User: My target is a PilZ domain-containing protein from Psychromonas, possibly just one domain of it: MKDKREFPPIHPIGYCILSREGATDLETWQSNILEITAQGASIQCPDNWPGIQNDNVRMTLILEGEDIELKLSGIIMHQQPGVLGINFLSLNLDSAAHLQRVIELDIAKKIKNNESINA

My starting binder is a nanobody: QVQLQESGGGLVQAGGSLRLSCAASGRTSRIQTVGWFRQAPGKEREFVAAIFWKSGNTYDADSVKGRFAISRDNAKNTVYLQMNSLKPEDTAVYYCAARVENSISSNSEKYDYWGQGTQVTVSS

Structure prediction before any mutation:
Amino acid sequence: MKDKREFPPIHPIGYCILSREGATDLETWQSNILEITAQGASIQCPDNWPGIQNDNVRMTLILEGEDIELKLSGIIMHQQPGVLGINFLSLNLDSAAHLQRVIELDIAKKIKNNESINA
Amino acid sequence: QVQLQESGGGLVQAGGSLRLSCAASGRTSRIQTVGWFRQAPGKEREFVAAIFWKSGNTYDADSVKGRFAISRDNAKNTVYLQMNSLKPEDTAVYYCAARVENSISSNSEKYDYWGQGTQVTVSS
């Protein structure tokens, strides 16, 4: 087991289902995940995204091939063309454990792939 | 350049079931989400359910949750609405709609392509 401090960012294949809290109409977006860390995620910014920095969002992170689904709350930290950066808000114990497991599984896959390539 | 064609409507007794179909043709690679809306006489068009085309993730309006299920068959470019435990209040013209954005919205004005509608009548 690695030290419990900080893990490197992971780049899983998957998508994010995203909605803004407080919106008057139902609006939910789906976009590709770019990066996940213990503190947040970046996703491909949806076309015509109406949100701004400091908006509260709800997100579901879905990783292809793993049937892993993470339901999280977050805050928009920055927007750039093509990229939406989100910090996770308060994680309950189940979500935090789930996120840790996702990160550990991705790291383990990278180690296994390196062993296969070098063998 | 996308065409949507609904089918499967009709008359059914309360408590019964119907399955609506929405066949997409034309430039279907543009479609990112598909939804069903309904409009009863004298009322505004109401969101019913929608599906993200590629992922298959769905969202249902509260008024139909547990009774209706949206699904897709990508090989046939078709979306279905399975309607169970039908009530007279479900009587409406049901419309299939599609978006080129990868977003589901309850606002009908956000949808790019529409079918002609199919009548569902639920008798008591």
């Amino acid at each position: 087991m690695k030290d419990k401090r900080e893990f490197p960012p992971i780049h899983p294949i998957g998508y994010c289902i995203l909605s803004r809290e407080g919106a008057t109409d139902l609006e939910t977006w789906q976009s590709n995940i770019l990066e996940i860390t213990a503190q947040g995620a970046s996703i491909q910014c949806p076309d015509n995204w109406p949100g701004i920095q400091n908006d509260n969002v709800r997100m579901t992170l879905i990783l292809e091939g793993e049937d892993i689904e993470l339901k999280l709350s977050g805050i928009i930290m920055h927007q750039q063309p093509g990229v939406l950066g989100i910090n996770f808000l308060s994680l309950n114990l189940d979500s935090a454990a789930h996120l840790q497991r996702v990160i550990e599984l991705d790291i383990a896959k990278k180690i296994k792939n390196n062993e296969s390539i070098n063998a | 350049q996308v065409q949507l064609q609904e089918s499967g409507g009709g008359l059914v007794q309360a408590g019964g079931s119907l399955r609506l179909s929405c066949a997409a043709s034309g430039r279907t690679s543009r479609i990112q989400t598909v939804g069903w809306f309904r409009q009863a006489p004298g009322k505004e068009r109401e969101f019913v359910a929608a599906i993200f085309w590629k992922s298959g993730n769905t969202y249902d309006a509260d008024s139909v949750k547990g009774r209706f299920a949206i699904s897709r068959d990508n090989a046939k470019n078709t979306v279905y609405l399975q309607m169970n435990s039908l009530k007279p209040e479900d009587t409406a013209v049901y419309y299939c709609a599609a978006r080129v954005e990868n977003s589901i919205s309850s606002n009908s004005e956000k949808y790019d392509y529409w079918g002609q509608g199919t009548q569902v009548t639920v008798s008591s």

Where does it sit?

Reply: On target strands carrying Tyr15, Ile17, Glu27, Thr28, Trp29, Gln30 and Ile62, and loops carrying Asp25, Leu26, Asp47 and Asn48. The nanobody meets this site mainly through CDR2 and CDR3. Numbering is sequential along each chain. All structures and binding outcomes here are computed, not measured.

User: Is Ser55Asp+Asn57Glu a neutral change as far as binding goes?

Reply: No, it's predicted to be highly detrimental. In the starting CDR2, Ser55 rests against target Tyr15 and hydrogen-bonds to target Gln30, while Asn57 bonds to Tyr15 and touches target Ile17. The mutant has no reliable pose; this partly hydrophobic patch may tolerate paired negative charges poorly.

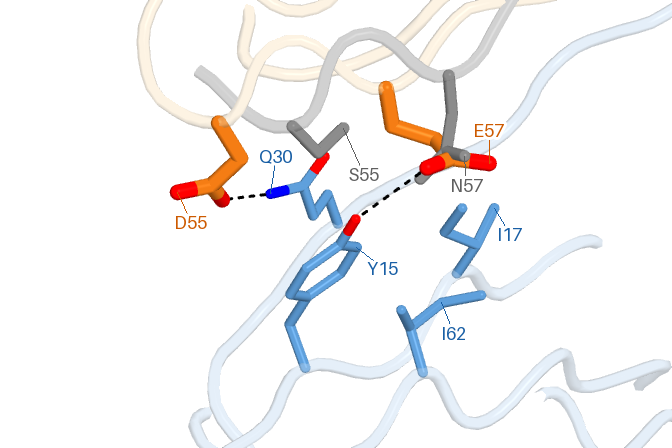
Ser55Asp+Asn57Glu, with old side chains gray, new ones orange, and target Tyr15, Ile17, Gln30 and Ile62 blue. Dashes in these pictures mark polar contacts in a single prediction; the text follows the consensus of the predictions, so the two can differ.

User: Is binding better after Ser55Thr+Ser103His, or not?

Reply: Better, the predictions say, making this the running best. Thr55 keeps serine's contacts and, with an extra methyl group, also packs against target Gln30. In CDR3, His103 still bonds to target Glu27 and touches target Trp29, but gives up serine's bond to the target Thr28 backbone. Binder Arg99 also loses its salt bridge to Glu27. Fuller packing may outweigh the losses, though neither mutation can be credited alone.

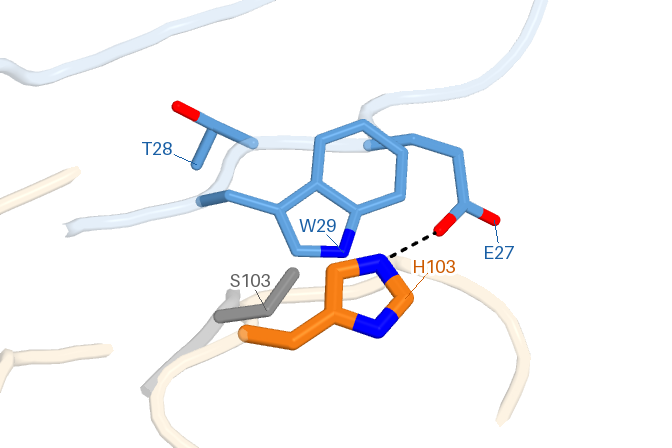
Ser103His beside target Glu27, Thr28 and Trp29.

User: I need a binder at least as good as the running best. Does Phe52His+Thr55Gly+Ile104His+Ser105Lys clear that bar?

Reply: No, it's predicted to fall far short, and its placement is uncertain. In the running best, CDR2's Phe52 covers target Thr28, Trp29 and Gln30, CDR3's Ile104 lies against target Leu26 and Thr28, and Ser105 bonds to target Glu27. Polar histidines probably replace that packing poorly, and glycine removes Thr55's side chain altogether.

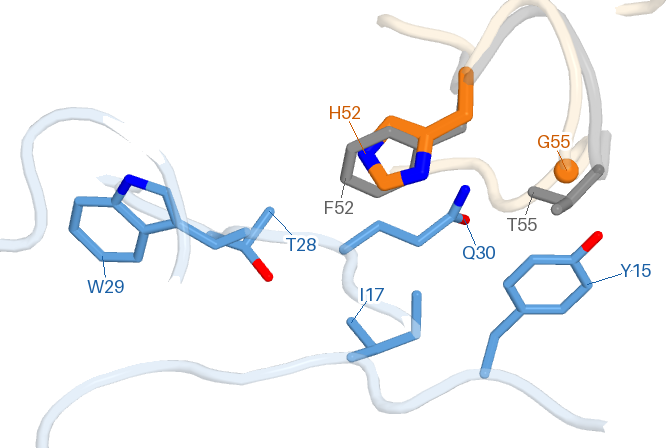
Phe52His+Thr55Gly, laid onto the earlier pose, with target Tyr15, Ile17, Thr28, Trp29 and Gln30.

User: Does Arg30Ser+Lys54Ile+Asn57Val+Ile104Val improve affinity for the target?

Reply: Yes, predicted affinity improves, and all four are carried forward. Ile54 reaches target Tyr15, whereas lysine had no lasting contact. Val57 stays against target Ile17, dropping the bond asparagine was by now making to target Gln30. Val104 preserves isoleucine's contacts, and binder position 30, in CDR1, has no stable contact either way. A more hydrophobic CDR2 plausibly suits this patch, but no mutation is isolated.

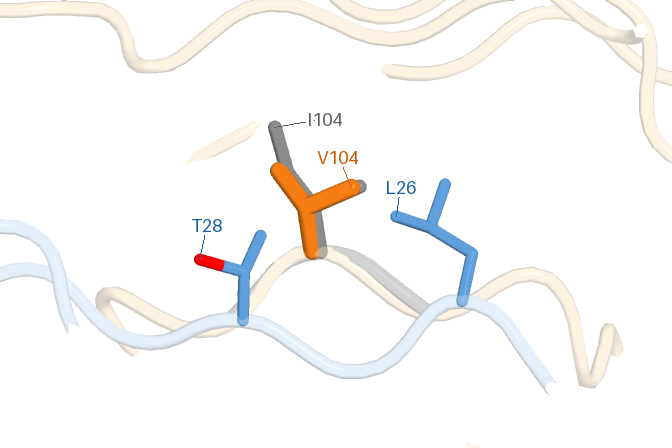
Ile104Val beside target Leu26 and Thr28.

User: Does Ser30Arg+Thr55Ser+His103Ser+Val104Ile leave affinity intact?

Reply: No, modelled affinity drops sharply with these starting residues restored. Ser55 still bonds to target Gln30 but stops packing against it. Ser103 trades histidine's bond to target Glu27 for one to the target Thr28 backbone. Binder positions 30 and 104 show no change in contacts, so suspicion falls on the other two.

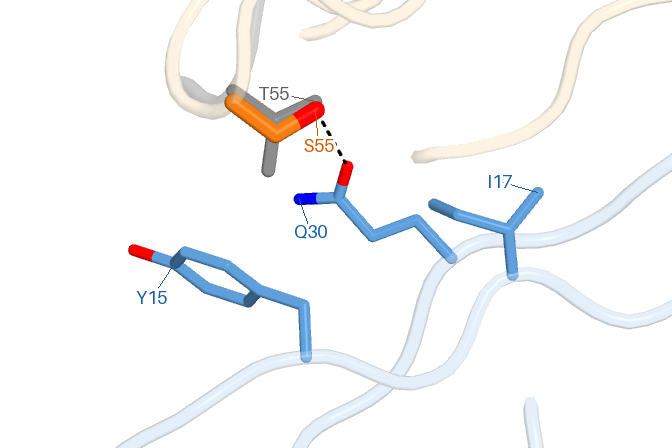
Thr55Ser beside target Tyr15, Ile17 and Gln30.

User: Does Trp53Met+Arg99Asn weaken binding?

Reply: No, it's predicted to strengthen it, and this mutant becomes the running best. Neither position 53 in CDR2 nor 99 in CDR3 touches the target consistently, before or after, so the contacts don't explain the gain.

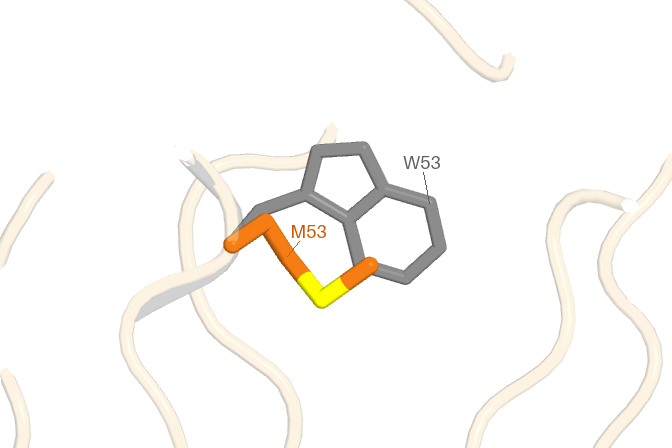
Trp53Met, with no target residue close enough to draw.

User: Is Glu101Gly+His103Ser neutral for binding?

Reply: No, it's computed to be detrimental. Glu101, in CDR3, bonds to target Asn48 and touches target Asp47 despite their like charges; glycine does neither. Ser103 stays against target Trp29 but loses the bond to target Glu27, as does binder Ser105. A new salt bridge from binder Lys110 to Glu27 apparently cannot compensate.

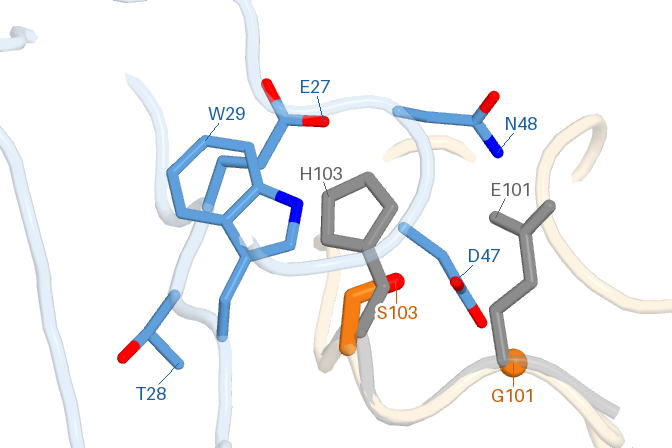
Glu101Gly+His103Ser with target Glu27, Trp29, Asp47 and Asn48.

User: Is binding better after Phe52His+Glu101Gln+His103Tyr+Ser106Trp?

Reply: No, it's predicted to be far worse, with no dependable pose. Phe52, which now spans target Ile17, Thr28, Trp29 and Gln30, becomes smaller and more polar. Larger rings may also crowd CDR3, where Ser106 pairs its backbone with that of target Leu26. The individual effects can't be separated.

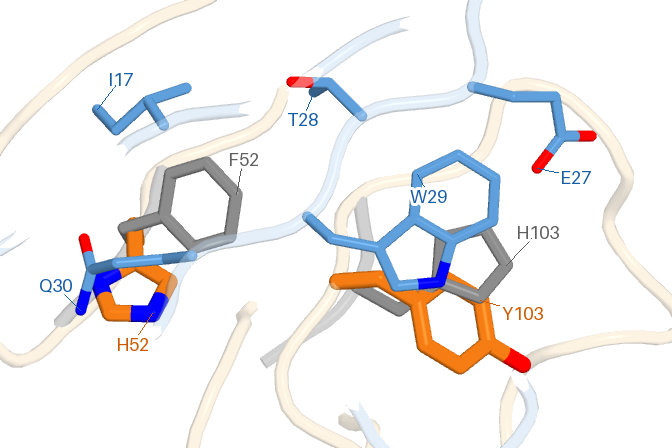
Phe52His+His103Tyr, laid onto the earlier pose, with target Ile17, Glu27, Thr28, Trp29 and Gln30.

User: Is Thr55Ser+Val104Ile at least as good as the running best?

Reply: Yes, it roughly matches it in the predictions, though it isn't carried forward. Ser55 loses threonine's packing against target Gln30 and Ile62 but still bonds to Gln30 and touches target Tyr15. Ile104 makes valine's contacts. The earlier large drop involving this pair may therefore owe more to His103Ser or Ser30Arg, although the background has since changed.

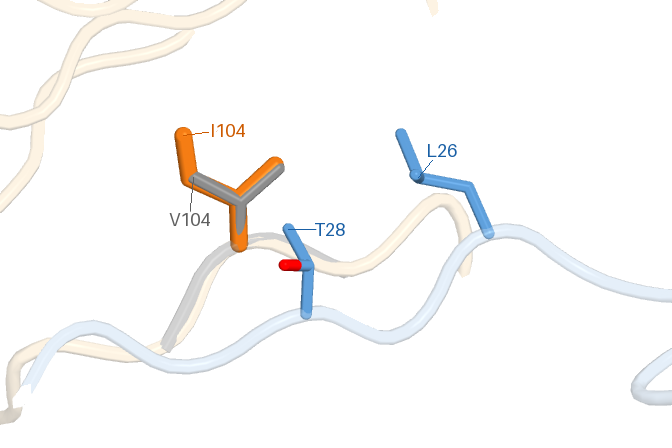
Val104Ile beside target Leu26 and Thr28.

User: Tell me whether Glu101Lys+Asn102Gly+Val104Phe+Ser106His improves affinity.

Reply: No, expected affinity drops steeply, and the mutant can't be placed with confidence. In the running best, Asn102, Val104 and Ser106 form backbone hydrogen bonds with target Gln30, Thr28 and Leu26 respectively, like an added strand. A flexible glycine and bulky rings could disrupt that pairing, while lysine replaces the glutamate that bonds to target Asn48.

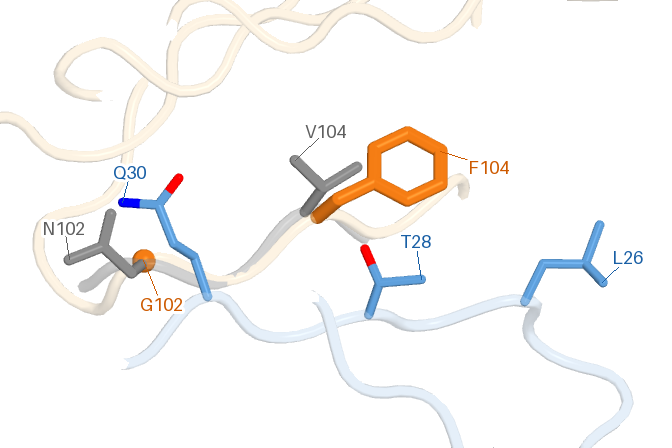
Asn102Gly+Val104Phe with target Leu26, Thr28 and Gln30.

User: Does Asn102Lys+Ser106His leave affinity intact?

Reply: No, predicted affinity drops. Both positions keep their backbone bonds, and His106 adds packing against target Leu26. But Lys102 lacks asparagine's side-chain bond to target Gln30, and binder Val104 stops packing against target Thr28. Backbone pairing alone seems insufficient to preserve the fit.

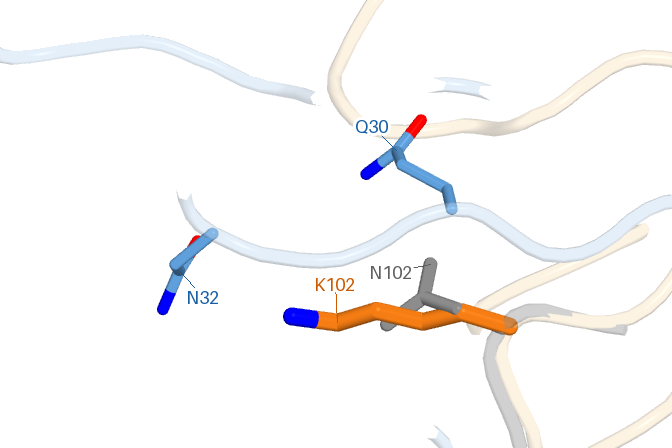
Asn102Lys beside target Gln30 and Asn32.

User: Does Thr55Ile+Val104Tyr weaken binding?

Reply: Yes, greatly, according to the predictions, which yield no trustworthy pose. Isoleucine lacks the hydroxyl that Thr55 offers target Gln30, and tyrosine may be too large for valine's place against target Leu26 and Thr28.

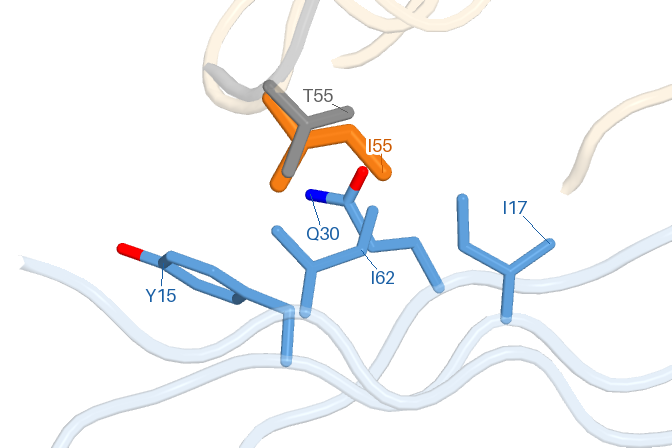
Thr55Ile, laid onto the earlier pose, with target Tyr15, Ile17, Gln30 and Ile62.

User: Is Asn102Trp+Asn107Asp a neutral change?

Reply: No, it's predicted to be very harmful, leaving the pose unresolved. Tryptophan probably can't reproduce Asn102's compact polar fit against target Gln30. Asn107, in CDR3, only grazes target Glu27, but an aspartate there could repel it.

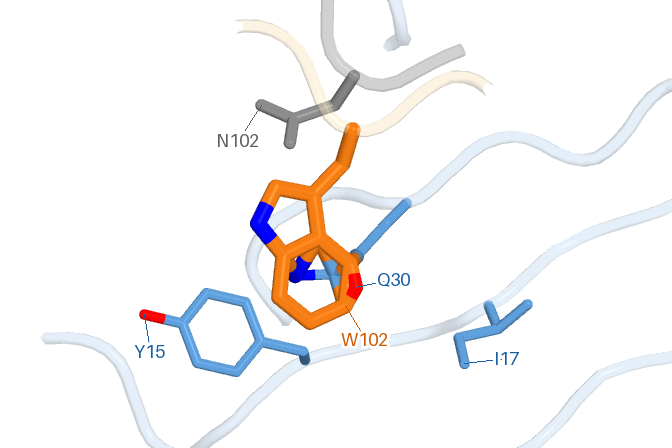
Asn102Trp with target Tyr15, Ile17 and Gln30.

User: Is binding better after Thr55Ile+Asn102Ile, or not?

Reply: Modelled binding is far worse. Both side chains that bonded to target Gln30 become nonpolar, and the nanobody shifts. Ile55 now meets target Ala38, Ala96, Leu99 and Gln100, and Ile102 meets target Ala97, Gln100 and Arg101. Contacts with target Tyr15, Glu27 and Asp47 are lost, suggesting that polar partners for Gln30 help hold the original pose.

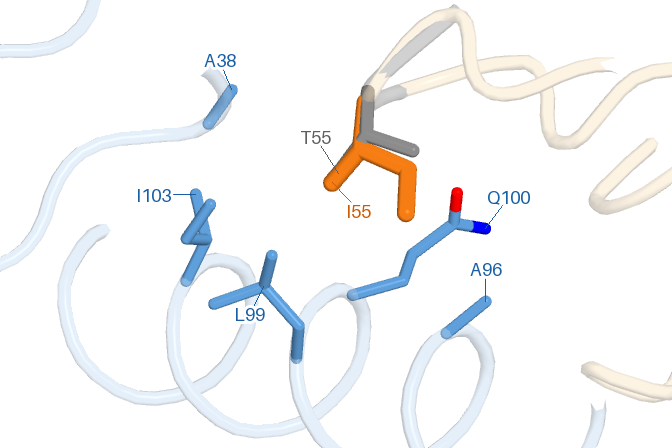
Thr55Ile, with the old binder laid onto the new pose, near target Ala38, Ala96, Leu99 and Gln100.

User: With the running best as the bar, does Glu101Gly+His103Lys clear it?

Reply: No, it's predicted to fall short. Lys103 still touches target Trp29 and forms a salt bridge with target Glu27, but binder Ser105 loses its bond to Glu27, and Gly101 gives up target Asp47 and Asn48. Both mutants containing Glu101Gly fare worse, which hints that the glutamate matters, but both also replace His103.

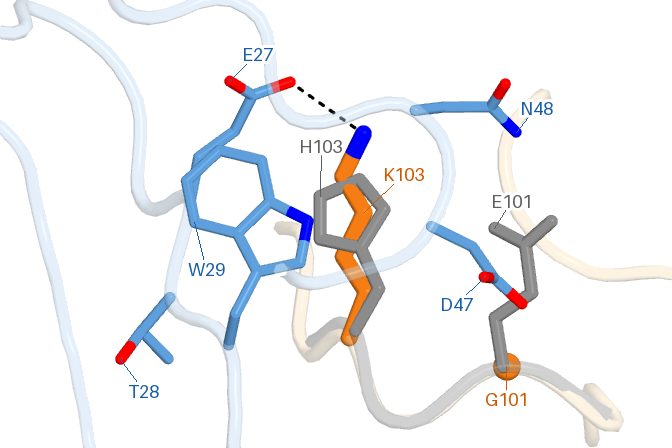
Glu101Gly+His103Lys with target Glu27, Trp29, Asp47 and Asn48.

User: Which design is best overall?

Reply: The one carrying Arg30Ser+Trp53Met+Lys54Ile+Ser55Thr+Asn57Val+Arg99Asn+Ser103His+Ile104Val. It's predicted to bind far better than the start, with a confidently modelled interface.

Its sequence is: QVQLQESGGGLVQAGGSLRLSCAASGRTSSIQTVGWFRQAPGKEREFVAAIFMITGVTYDADSVKGRFAISRDNAKNTVYLQMNSLKPEDTAVYYCAANVENHVSSNSEKYDYWGQGTQVTVSS

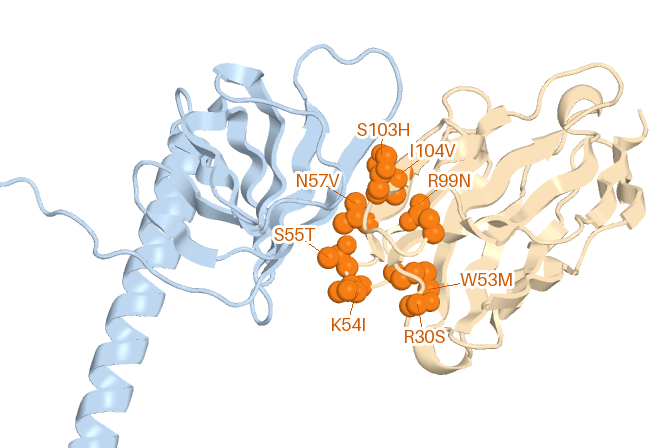
The final complex, with the target pale blue, the binder pale orange and side chains that differ from the start as orange spheres.

User: What does this target want from a binder?

Reply: The predictions favor a CDR3 that pairs its backbone with target Leu26, Thr28 and Gln30. Along it, they favor Asn102 bonding to target Gln30, His103 meeting target Glu27 and Trp29, valine or isoleucine at 104, small serines at 105 and 106, and Glu101 reaching target Asn48.

In CDR2, they favor Phe52 across the strands, hydrophobic Ile54 and Val57 against target Tyr15 and Ile17, and threonine or serine at 55 for target Gln30. Binder Phe47 and Tyr59 cover target Leu26, though neither is varied.

They disfavor acids at binder positions 55 and 57, histidine at 52, glycine at 101, rings at 104 or 106, and loss of the side-chain bonds to target Gln30. Every mutant combines mutations, so these single-position preferences remain inferences.